# Substitutions in an antibody Fv directed at mouse macrophage migration inhibitory factor

Target, macrophage migration inhibitory factor from Mus musculus: PMFIVNTNVPRASVPEGFLSELTQQLAQATGKPAQYIAVHVVPDQLMTFSGTNDPCALCSLHSIGKIGGAQNRNYSKLLCGLLSDRLHISPDRVYINYYDMNAANVGWNGSTFA

Starting Fv: VH: QVQLVQSGAEVKKPGASVKVSCKASGYTYTYFEINWVRQAPRQGLEWMGMINSSGRIKRYAQKFKDRVTMTRDTSTSTVYMELSSLRSEDTAVYYCAREDLTSQIGGMEYWGQGTLVTVSS VL: DIVMTQTPLSLSVTPGQPASISCRSSESLLDSDGDSFLYWYLHKPGQPPQLLIYLGSNRLSGVPDRFSGSGSGTDFTLKISRVEAEDVGVYYCMQSEPDPLTFGGGTKVEIK

Predicted starting complex, target first:
């Protein structure tokens, strides 16, 4: 799985260990091995949400399977909680897009997961 | 082996406030929600609201929003529910219940033992 | 708010006989994957509620296989294939999406 966070929160405000924490929590929540999880946090971005530049985030989670209505509800609670706790972003200023990937469309180690 | 231990029974007069604590032990998950659910005598279960593990995210049922406050002690694994302006109909057993956000179960898997709050004039 | 309606209000069951409890929601609880945001709890006297069935039909680990949940959307059923003395209590359905979380009125199960 890949998790990407684009945020206007400054880099200095991103706590040490945040990426490791995201990796561990996503491994547990998805049931996928942590070694196959990639996390990318992109701070200092020019963004608005609801017409204001208060803290916000635009996120995506890509996974081969483990994407669905009940699972996504739980991911939204988990990830909004983490973003609130660590980056001080209000949950109502976060969008997370969920993508269920076809294994043939994910490359790794010179091959696909097909 | 998550355990939720609540504070003891309370007797209050109408118009007073009560603050019930809920302490988690057996820390298997870092991120969770604590829900508060009550049951009045001979009545069903009623959800009051939730607070997340850090205390930053809170949602209150509309019925209670003006009288309930949920907080977290930053130094412990303890959450609190405070209900103000108590009335006789607030007599109930109050439960804290934990939803783990990293499981695929959802819902309230772990419950405290309950706290009886009696409001009598 | 979603209203959860349970029937019957009570059941008196001979030990070893089946029991069936109905729960109906005022709106569909179905998600896009075919799961429903529907939970079954047992509340025994002197104990906190305990979760039995999650997401419509899934038994929680440690719950005996005589319990089964079925149904989808708005109509749900909890079945106990052979009622035992330890199954006595009040059964509640609950919906978990959207807020506020709402419970059915309960079904009391007792032994004849």
């Amino acid at each position: 799985p890949m998790f990407i966070v684009n945020t206007n929160v400054p880099r200095a405000s991103v706590p040490e260990g945040f990426l490791s924490e995201l990796t561990q929590q996503l491994a547990q929540a998805t049931g996928k091995p942590a070694q196959y999880i990639a996390v990318h946090v992109v701070p200092d971005q020019l963004m608005t949400f609801s017409g204001t530049n208060d803290p916000c985030a635009l996120c995506s989670l890509h996974s081969i399977g483990k994407i669905g209505g009940a699972q996504n509800r739980n991911y939204s609670k988990l990830l909004c909680g983490l973003l609130s706790d660590r980056l001080h972003i209000s949950p109502d200023r976060v969008y997370i897009n969920y993508y269920d990937m076809n294994a043939a469309n994910v490359g790794w180690n010179g091959s696909t997961f097909a | 082996q998550v355990q939720l231990v609540q504070s003891g029974a309370e007797v209050k007069k109408p118009g007073a406030s009560v603050k019930v604590s809920c302490k988690a032990s057996g820390y298997t998950y870092t991120y969770f929600e604590i829900n508060w659910v009550r049951q009045a005598p001979r009545q069903g279960l009623e959800w009051m609201g939730m607070i997340n593990s850090s205390g930053r995210i809170k949602r209150y049922a509309q019925k209670f929003k003006d009288r309930v406050t949920m907080t977290r002690d930053t130094s412990t694994s303890t959450v609190y529910m405070e209900l103000s302006s108590l009335r006789s109909e607030d007599t109930a057993v109050y439960y804290c219940a934990r939803e783990d956000l990293t499981s695929q179960i959802g819902g309230m898997e772990y419950w405290g033992q309950g706290t009886l709050v009696t409001v009598s004039s | 708010d979603i209203v959860m309606t349970q029937t019957p209000l009570s059941l008196s069951v001979t030990p070893g006989q089946p029991a069936s409890i109905s729960c109906r929601s005022s709106e569909s609880l179905l998600d896009s994957d075919g799961d429903s945001f529907l939970y079954w709890y047992l509340h025994k006297p002197g104990q906190p509620p305990q979760l039995l069935i999650y997401l419509g039909s899934n038994r929680l680990s440690g719950v005996p296989d005589r319990f089964s949940g079925s149904g989808s959307g708005t109509d749900f059923t909890l079945k106990i294939s052979r009622v035992e003395a330890e199954d006595v209590g009040v059964y509640y359905c609950m919906q978990s999406e959207p807020d506020p979380l709402t419970f059915g009125g309960g079904t009391k199960v007792e032994i004849k």

Binder residues carry the prefix H: (heavy chain) or L: (light chain), and target residues carry none. Numbering runs sequentially along each chain and follows no antibody scheme. All structures and outcomes here are computational predictions, and none comes from an experiment.

The site spans two helices and their neighbouring loops. One helix presents Glu21, Gln25, Gln28 and Ala29. The other presents the basic pair Arg73 and Lys77, the hydrophobic Leu78 and Leu82, and the acidic Asp85. The starting heavy chain lies across both helices, while the light chain covers the stretch from Gly68 to Arg73.

Each design is built on and compared with the template, the best sequence so far, which is initially the starting Fv. Substitutions carry forward only when a design becomes the template.

## Design 1

H:Q104N/L:D33Q leaves the modelled interaction about as strong as before. H:Asn104, like the glutamine it replaces, only grazes the target. L:Gln33 rests against Gly68 and Gly69 without the aspartate's hydrogen bond to the Gly69 backbone, but L:Asp35 picks up that bond, which may compensate.

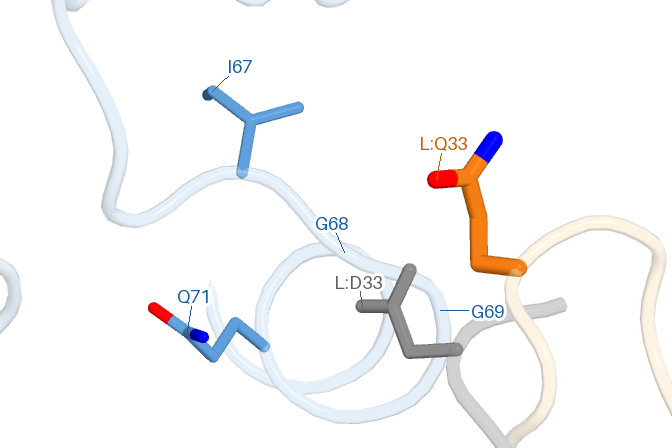
L:D33Q beside Gly68 and Gly69, with the old side chain gray, the new one orange and target residues blue, as in all close-ups. These views use one predicted model apiece and draw its polar contacts as dashes; the text counts only contacts that most of the models share.

## Design 2

With H:R56V/L:F37N, the modelled interaction gets weaker. In the template, H:Arg56 hydrogen-bonds to His88, and L:Phe37 lies against Ala70 and Arg73. The variant cannot be placed reliably, so its contacts are unknown; losing either the long polar side chain or the aromatic ring could be responsible.

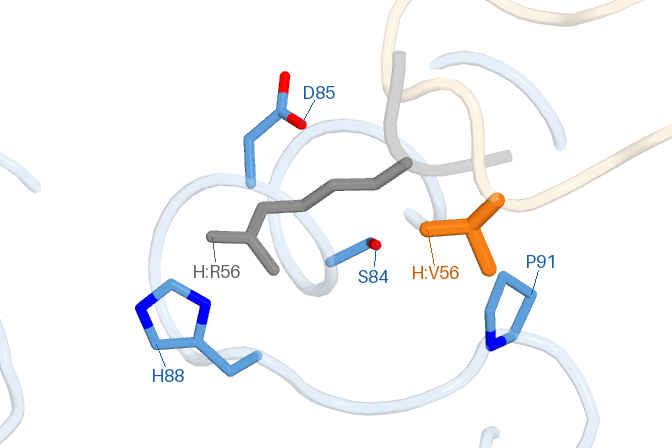
H:R56V with Ser84, Asp85, His88 and Pro91.

## Design 3

H:Y29S/H:R56G/H:E99Q/L:E97D weakens the modelled interaction, and no dependable pose emerges. The changes remove side chains that meet Gln28 and His88, neutralize the H:Glu99 charge that pairs with Arg73 and Lys77, and shorten another partner of Arg73. Poorer pairing with these basic residues is one plausible cause.

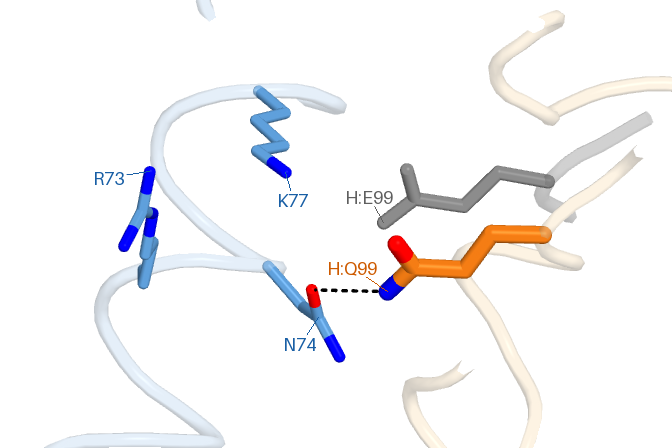
H:E99Q with Arg73, Asn74 and Lys77.

## Design 4

With H:N52T/H:G106Y/H:E109Q/L:D99E, the modelled interaction gets stronger, and this design becomes the template. Where glycine offered almost no surface, H:Tyr106 covers Ala70, Gln71 and Asn74. L:Glu99, one methylene longer than the unengaged aspartate, forms salt bridges with Arg73 and Lys77. H:Thr52 settles against Lys77, whereas the asparagine only brushed Gly81 and Asp85. Position H:109 makes no stable contact in either form.

Elsewhere, H:Gln104 gains a hydrogen bond to the Gln28 backbone and H:Glu99 one to Asn74. H:Arg56 switches from His88 to Ser84, and bonds to Asp85 and Arg86 lapse. Added packing and charge pairing probably both help, but their shares cannot be separated.

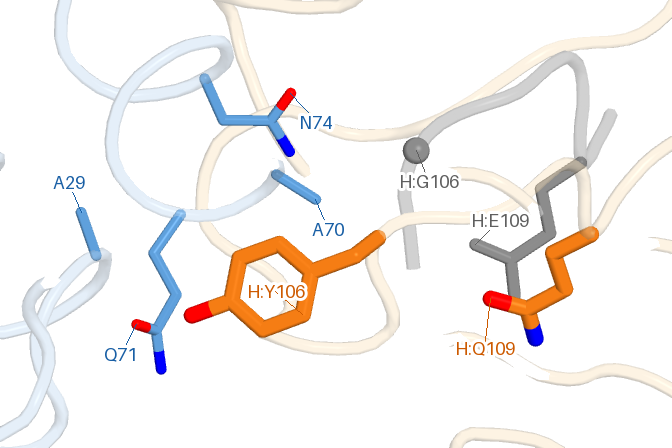
H:G106Y/H:E109Q with Ala29, Ala70, Gln71 and Asn74.

## Design 5

H:T102I/H:Q104G makes the modelled interaction much weaker, and the binder's placement becomes uncertain. The template's H:Thr102 hydrogen-bonds to Gln28 while nestling against Ala29 and Leu78, and H:Gln104 bonds to the Gln28 backbone. Neither new side chain can make such bonds, and glycine may also loosen this loop, CDR-H3.

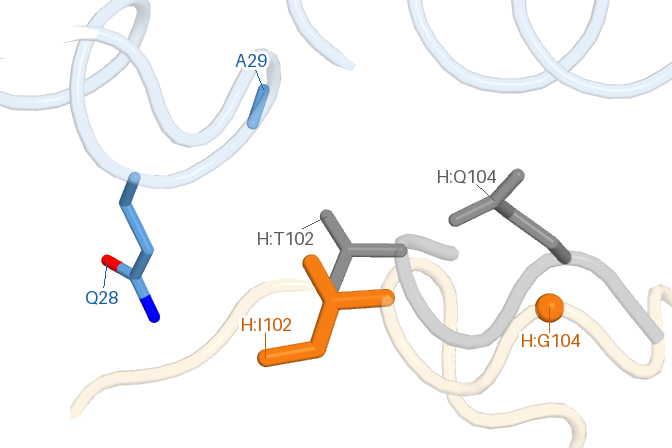
H:T102I/H:Q104G with Gln28 and Ala29, the old binder superposed on the new pose.

## Design 6

H:L101Y/H:T102Q brings no clear change in the modelled interaction. H:Tyr101 keeps the leucine's contacts with Asn74 and Lys77 and adds Leu78. H:Gln102 stays against Gln28 but moves its hydrogen bond to Gln25, and H:Gln104 loses its hold on that helix. Gains elsewhere, including a salt bridge from H:Glu33 to Arg73, may balance the losses.

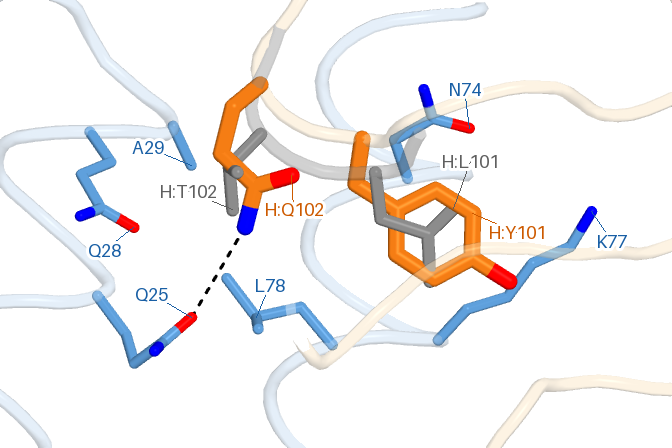
H:L101Y/H:T102Q with Gln25, Gln28, Asn74, Lys77 and Leu78.

## Design 7

The modelled interaction weakens with H:Y31K/H:Y106S/L:P98Q. H:Tyr31 spans Gln25, Leu78 and Leu82, of which lysine retains only Leu78. H:Ser106 merely skims Asn74, and L:Gln98 adds only a glancing contact with Arg73. Loss of the two rings' packing is a likely cause, although the bond from H:Thr102 to Gln28 also disappears.

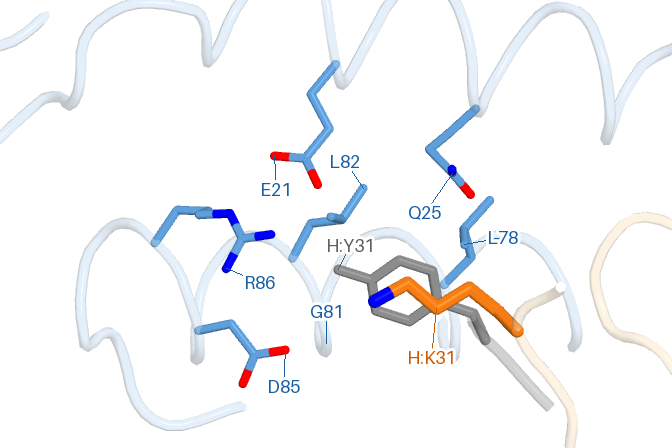
H:Y31K with Gln25, Leu78, Leu82 and Asp85.

## Design 8

H:T102I/H:Q104G/L:S96D gives a much weaker modelled interaction, with no trustworthy pose. The side chains that bond to Gln28 are again removed. Since the heavy-chain pair alone causes a large loss in design 5, little can be learned about replacing L:Ser96, whose backbone bonds to Arg73 in the template.

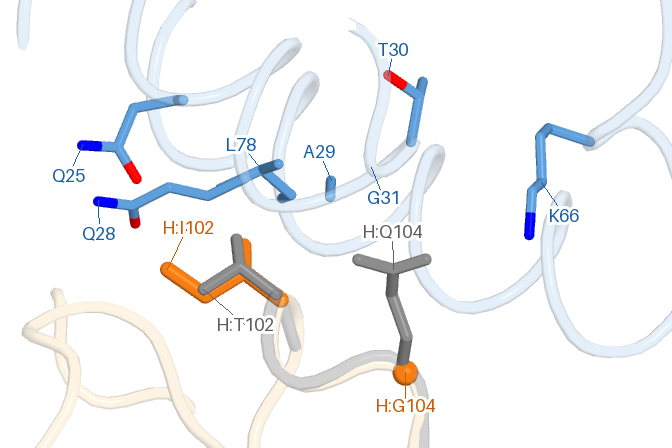
H:T102I/H:Q104G with Gln25, Gln28, Ala29 and Leu78.

## Design 9

Under H:Y31I/L:D33W/L:S96V, the modelled interaction loses strength. H:Ile31 preserves the tyrosine's packing partners, and L:Val96 keeps the backbone bond to Arg73. L:Trp33 trades hydrogen bonds to the Lys66 backbone and Gln71 for one to the Ile67 backbone, and leans on Gly65 and Asp100. The cost may lie in that exchange or at H:Thr102, which loses its Gln28 bond and Leu78 contact.

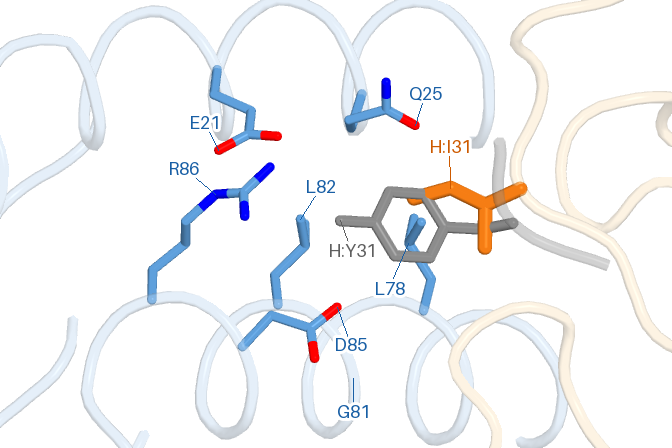
H:Y31I with Gln25, Leu78 and Leu82.

## Design 10

H:T52N/H:R56G/H:Y106M/L:S36N yields a weaker modelled interaction. H:Gly56 gives up the arginine's bond to Ser84, and H:Met106 covers Ala70 and Gln71 but not Asn74. H:Asn52 exchanges packing against Lys77 for a bond to its backbone, while L:36 stays off the target. H:Gln104 also releases Gln28 and Ala29, and new polar contacts elsewhere apparently do not compensate.

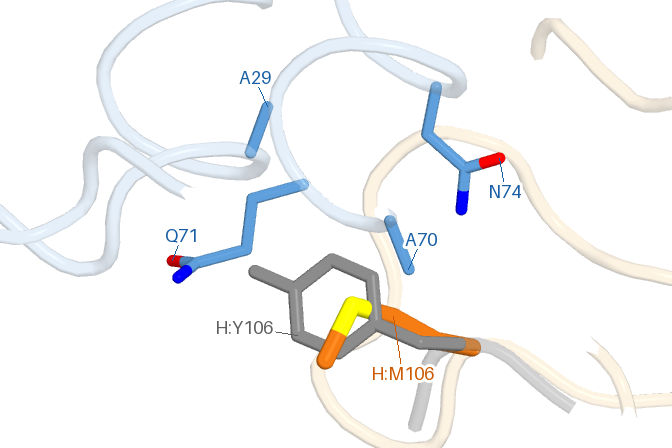
H:Y106M with Ala70, Gln71 and Asn74.

## Design 11

The modelled interaction holds roughly steady with H:M50E/H:I57Q/H:R59K. H:Glu50 turns a packing contact with Lys77 into a salt bridge, and H:Lys59 avoids the arginine's close approach to the like-charged Arg73 and Lys77. These seemingly favourable changes may be offset because H:Gln57 lacks the isoleucine's contact with Pro91 and H:Thr102 loses its Gln28 bond.

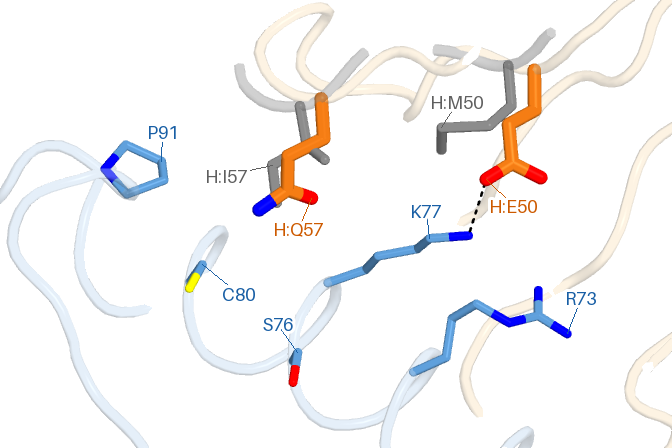
H:M50E/H:I57Q with Arg73, Lys77 and Pro91.

## Design 12

H:T102Y/H:Q104E/H:Y106R/L:D33F sharply weakens the modelled interaction and leaves the pose unresolved. The replaced residues hydrogen-bond to Gln28, Lys66 and Gln71 and cover Ala70 and Asn74. Crowding at H:102 or a positive charge at H:106, near the basic helix, could contribute, but there are no reliable new contacts to confirm either.

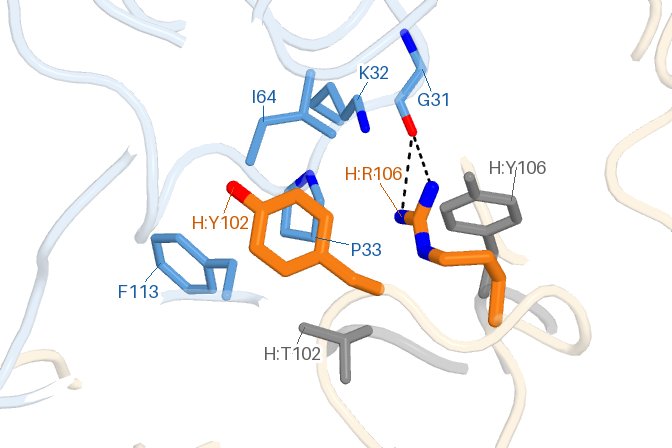
H:T102Y/H:Y106R with Gly31, Lys32, Pro33, Ile64 and Phe113, the old binder superposed on the new pose.

## Design 13

With H:T102L/H:Y106L/L:E99D, the modelled interaction gets much weaker. H:Leu102 still lies against Gln28 and Leu78 but has no hydroxyl for hydrogen bonding. H:Leu106 scarcely reaches the surface that tyrosine covered, and L:Asp99 loses the salt bridges to Arg73 and Lys77. Aspartate is also unengaged in the starting Fv, which suggests that L:99 needs reach as well as charge.

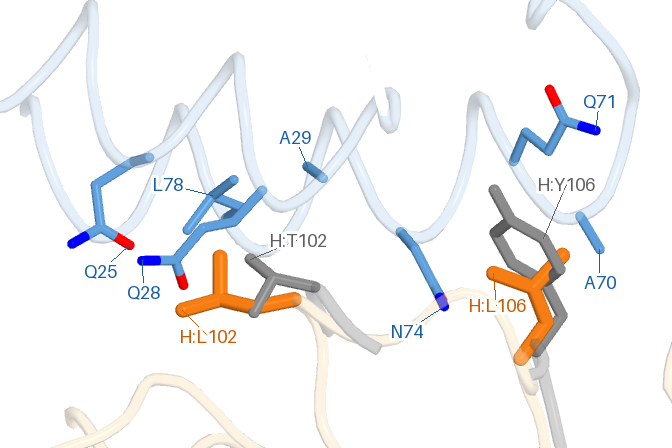
H:T102L/H:Y106L with Gln25, Gln28, Gln71, Asn74 and Leu78.

## Design 14

H:Y106N/L:D31S/L:S96F lowers the strength of the modelled interaction. H:Asn106 bonds to the Ala70 backbone but no longer covers Gln71 and Asn74. L:Phe96 rests on Arg73 without the former backbone hydrogen bond, and L:31 is marginal before and after. A new polar contact at H:106 seems insufficient to repay these losses.

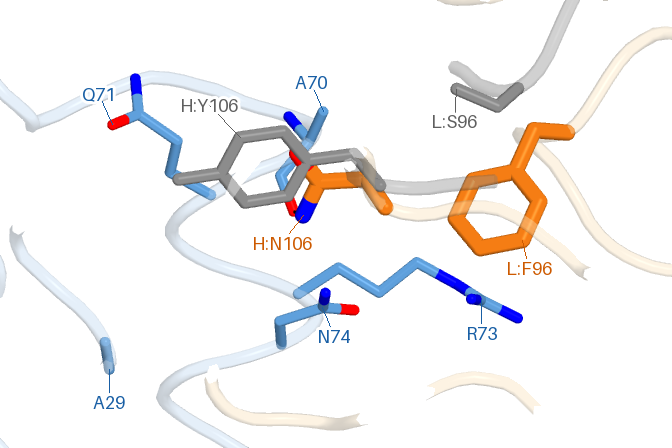
H:Y106N/L:S96F with Ala70, Gln71, Arg73 and Asn74.

## Design 15

After H:Y29S/H:E99W/H:Y106M/L:S32R, the modelled interaction is essentially unchanged. H:Ser29 drops a faint contact with Gln28. H:Trp99 keeps a hydrogen bond to Asn74 and packs against it, perhaps replacing the contact that H:Met106 gives up. L:Arg32 exchanges the serine's bond to the Ile67 backbone for contact with Gly65 and a salt bridge with Asp100. Gains and losses may cancel.

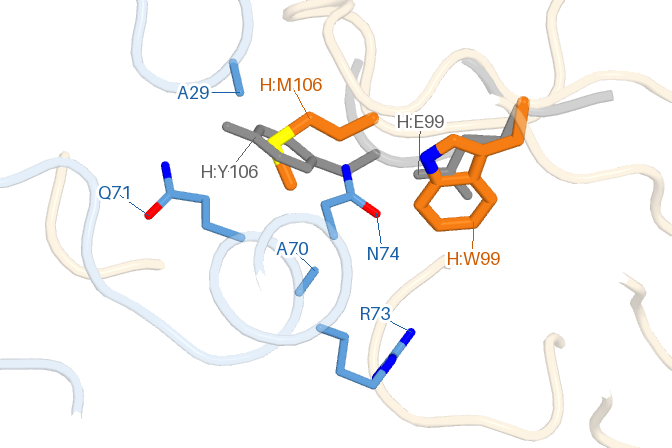
H:E99W/H:Y106M with Ala70, Gln71, Arg73 and Asn74.

## Design 16

H:Y29H/H:Y31M/H:E99Y leaves the modelled interaction at about the same level. H:His29 remains peripheral, and H:Met31 keeps Leu78 while trading Gln25 and Leu82 for Gly81. H:Tyr99 preserves the hydrogen bond to Asn74 and adds packing there. Together with design 15, this suggests that H:99 need not be acidic once L:Glu99 serves the basic pair.

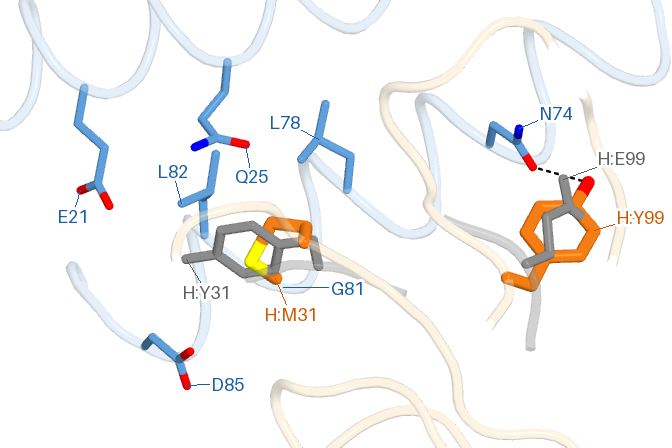
H:Y31M/H:E99Y with Asn74, Leu78, Gly81 and Leu82.

## Design 17

H:Y29S/L:S36N strengthens the modelled interaction, and both substitutions enter the template. H:Ser29 loses the tyrosine's slight touch on Gln28, and L:36 has no lasting contact as either serine or asparagine. The contacts do not explain the gain.

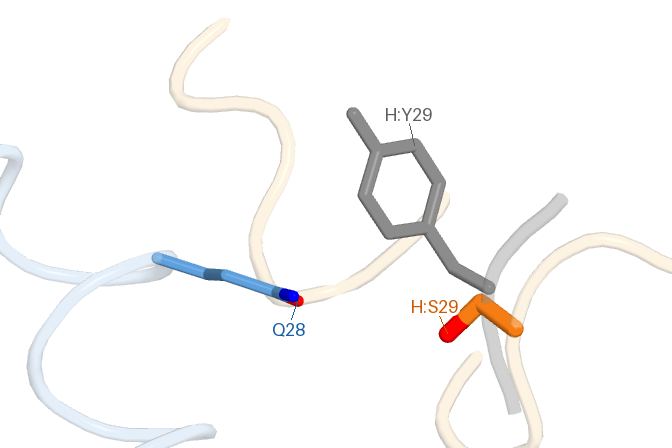
H:Y29S with Gln28.

## Design 18

For H:R56Y/H:T102R/L:F37A/L:E97S, the modelled interaction is weaker. L:Ser97 reduces a salt bridge with Arg73 to a hydrogen bond, and both light-chain changes give up packing against Ala70. H:Tyr56 lies along Ser84, Asp85 and Pro91 without the arginine's hydrogen bond. H:Arg102 keeps the threonine's packing but bonds to Gln25 in place of Gln28. The looser hold on Ala70 and Arg73 is a plausible cause.

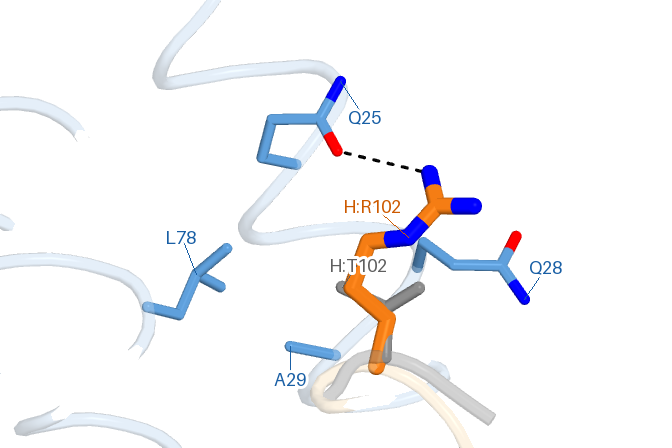
H:T102R with Gln25, Gln28, Ala29 and Leu78.

## Design 19

H:F32Y/H:S53L/L:S32K makes the modelled interaction much stronger, and the design becomes the template. Where serine only brushed Ile67, L:Lys32 hydrogen-bonds to its backbone and forms a salt bridge with Asp100. Neither new heavy-chain residue contacts the target consistently, but the neighbouring H:Ser54 now meets Gly81 and bonds to Asp85. Among the losses is the bridge from L:Glu99 to Lys77.

Arginine at L:32 also reaches Asp100 in design 15, without net gain. The benefit here may therefore depend on lysine engaging Ile67 as well, or on indirect effects of the heavy-chain changes.

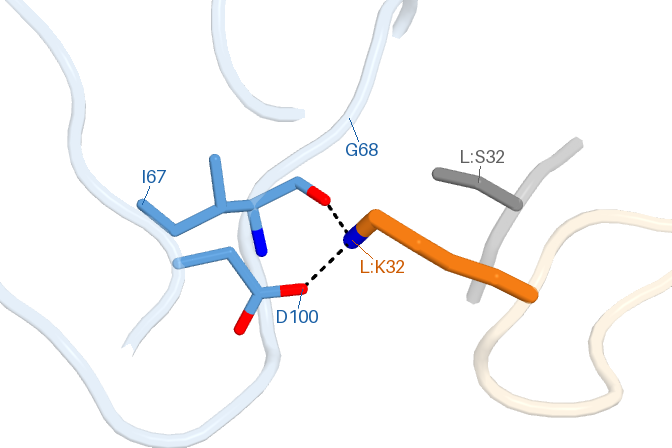
L:S32K with Ile67, Gly68 and Asp100.

## The resulting Fv and what the target favours

Design 19 is the best overall, with a modelled interaction much stronger than that of the starting Fv. It combines the substitutions of designs 4, 17 and 19.

Final sequence: VH: QVQLVQSGAEVKKPGASVKVSCKASGYTSTYYEINWVRQAPRQGLEWMGMITLSGRIKRYAQKFKDRVTMTRDTSTSTVYMELSSLRSEDTAVYYCAREDLTSQIYGMQYWGQGTLVTVSS VL: DIVMTQTPLSLSVTPGQPASISCRSSESLLDKDGDNFLYWYLHKPGQPPQLLIYLGSNRLSGVPDRFSGSGSGTDFTLKISRVEAEDVGVYYCMQSEPEPLTFGGGTKVEIK

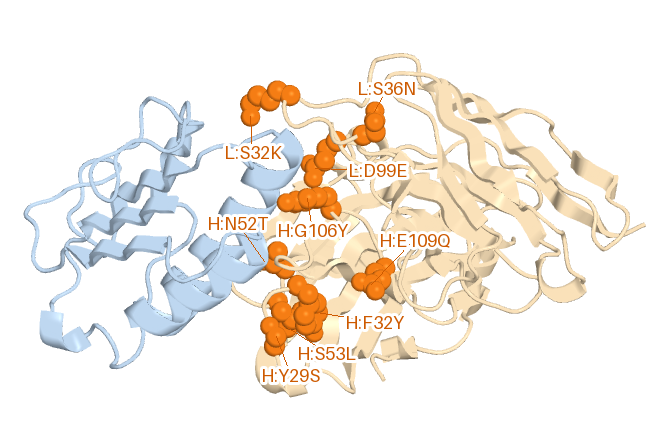
The final complex, with the target pale blue, the binder pale orange and side chains that differ from the start as orange spheres.

Because every design changes several residues, the preferences of individual positions are inferences. At the centre of the site, the predictions favour acidic side chains long enough to reach the basic pair: L:Glu97 and L:Glu99 for Arg73, and H:Glu33 for Lys77. At the edge, they favour lysine at L:32, facing Asp100 and the Ile67 backbone.

Around these charges, the predictions favour broad packing surfaces: tyrosine at H:106 over Ala70, Gln71 and Asn74, phenylalanine at L:37 against Ala70, and aromatic or hydrophobic residues at H:31 and H:101 over Leu78. The Gln28 helix appears to call for hydrogen-bonding side chains, supplied by H:Thr102 and H:Gln104. With L:Glu99 present, H:99 tolerates aromatic residues that still bond to Asn74.

The clearest change to avoid is a hydrophobic residue at H:102 combined with loss of H:Gln104. The predictions also disfavour designs that shorten the light-chain glutamates or put a small residue at H:106. An extra salt bridge does not ensure a gain, and positions without stable target contacts can still influence the predicted strength.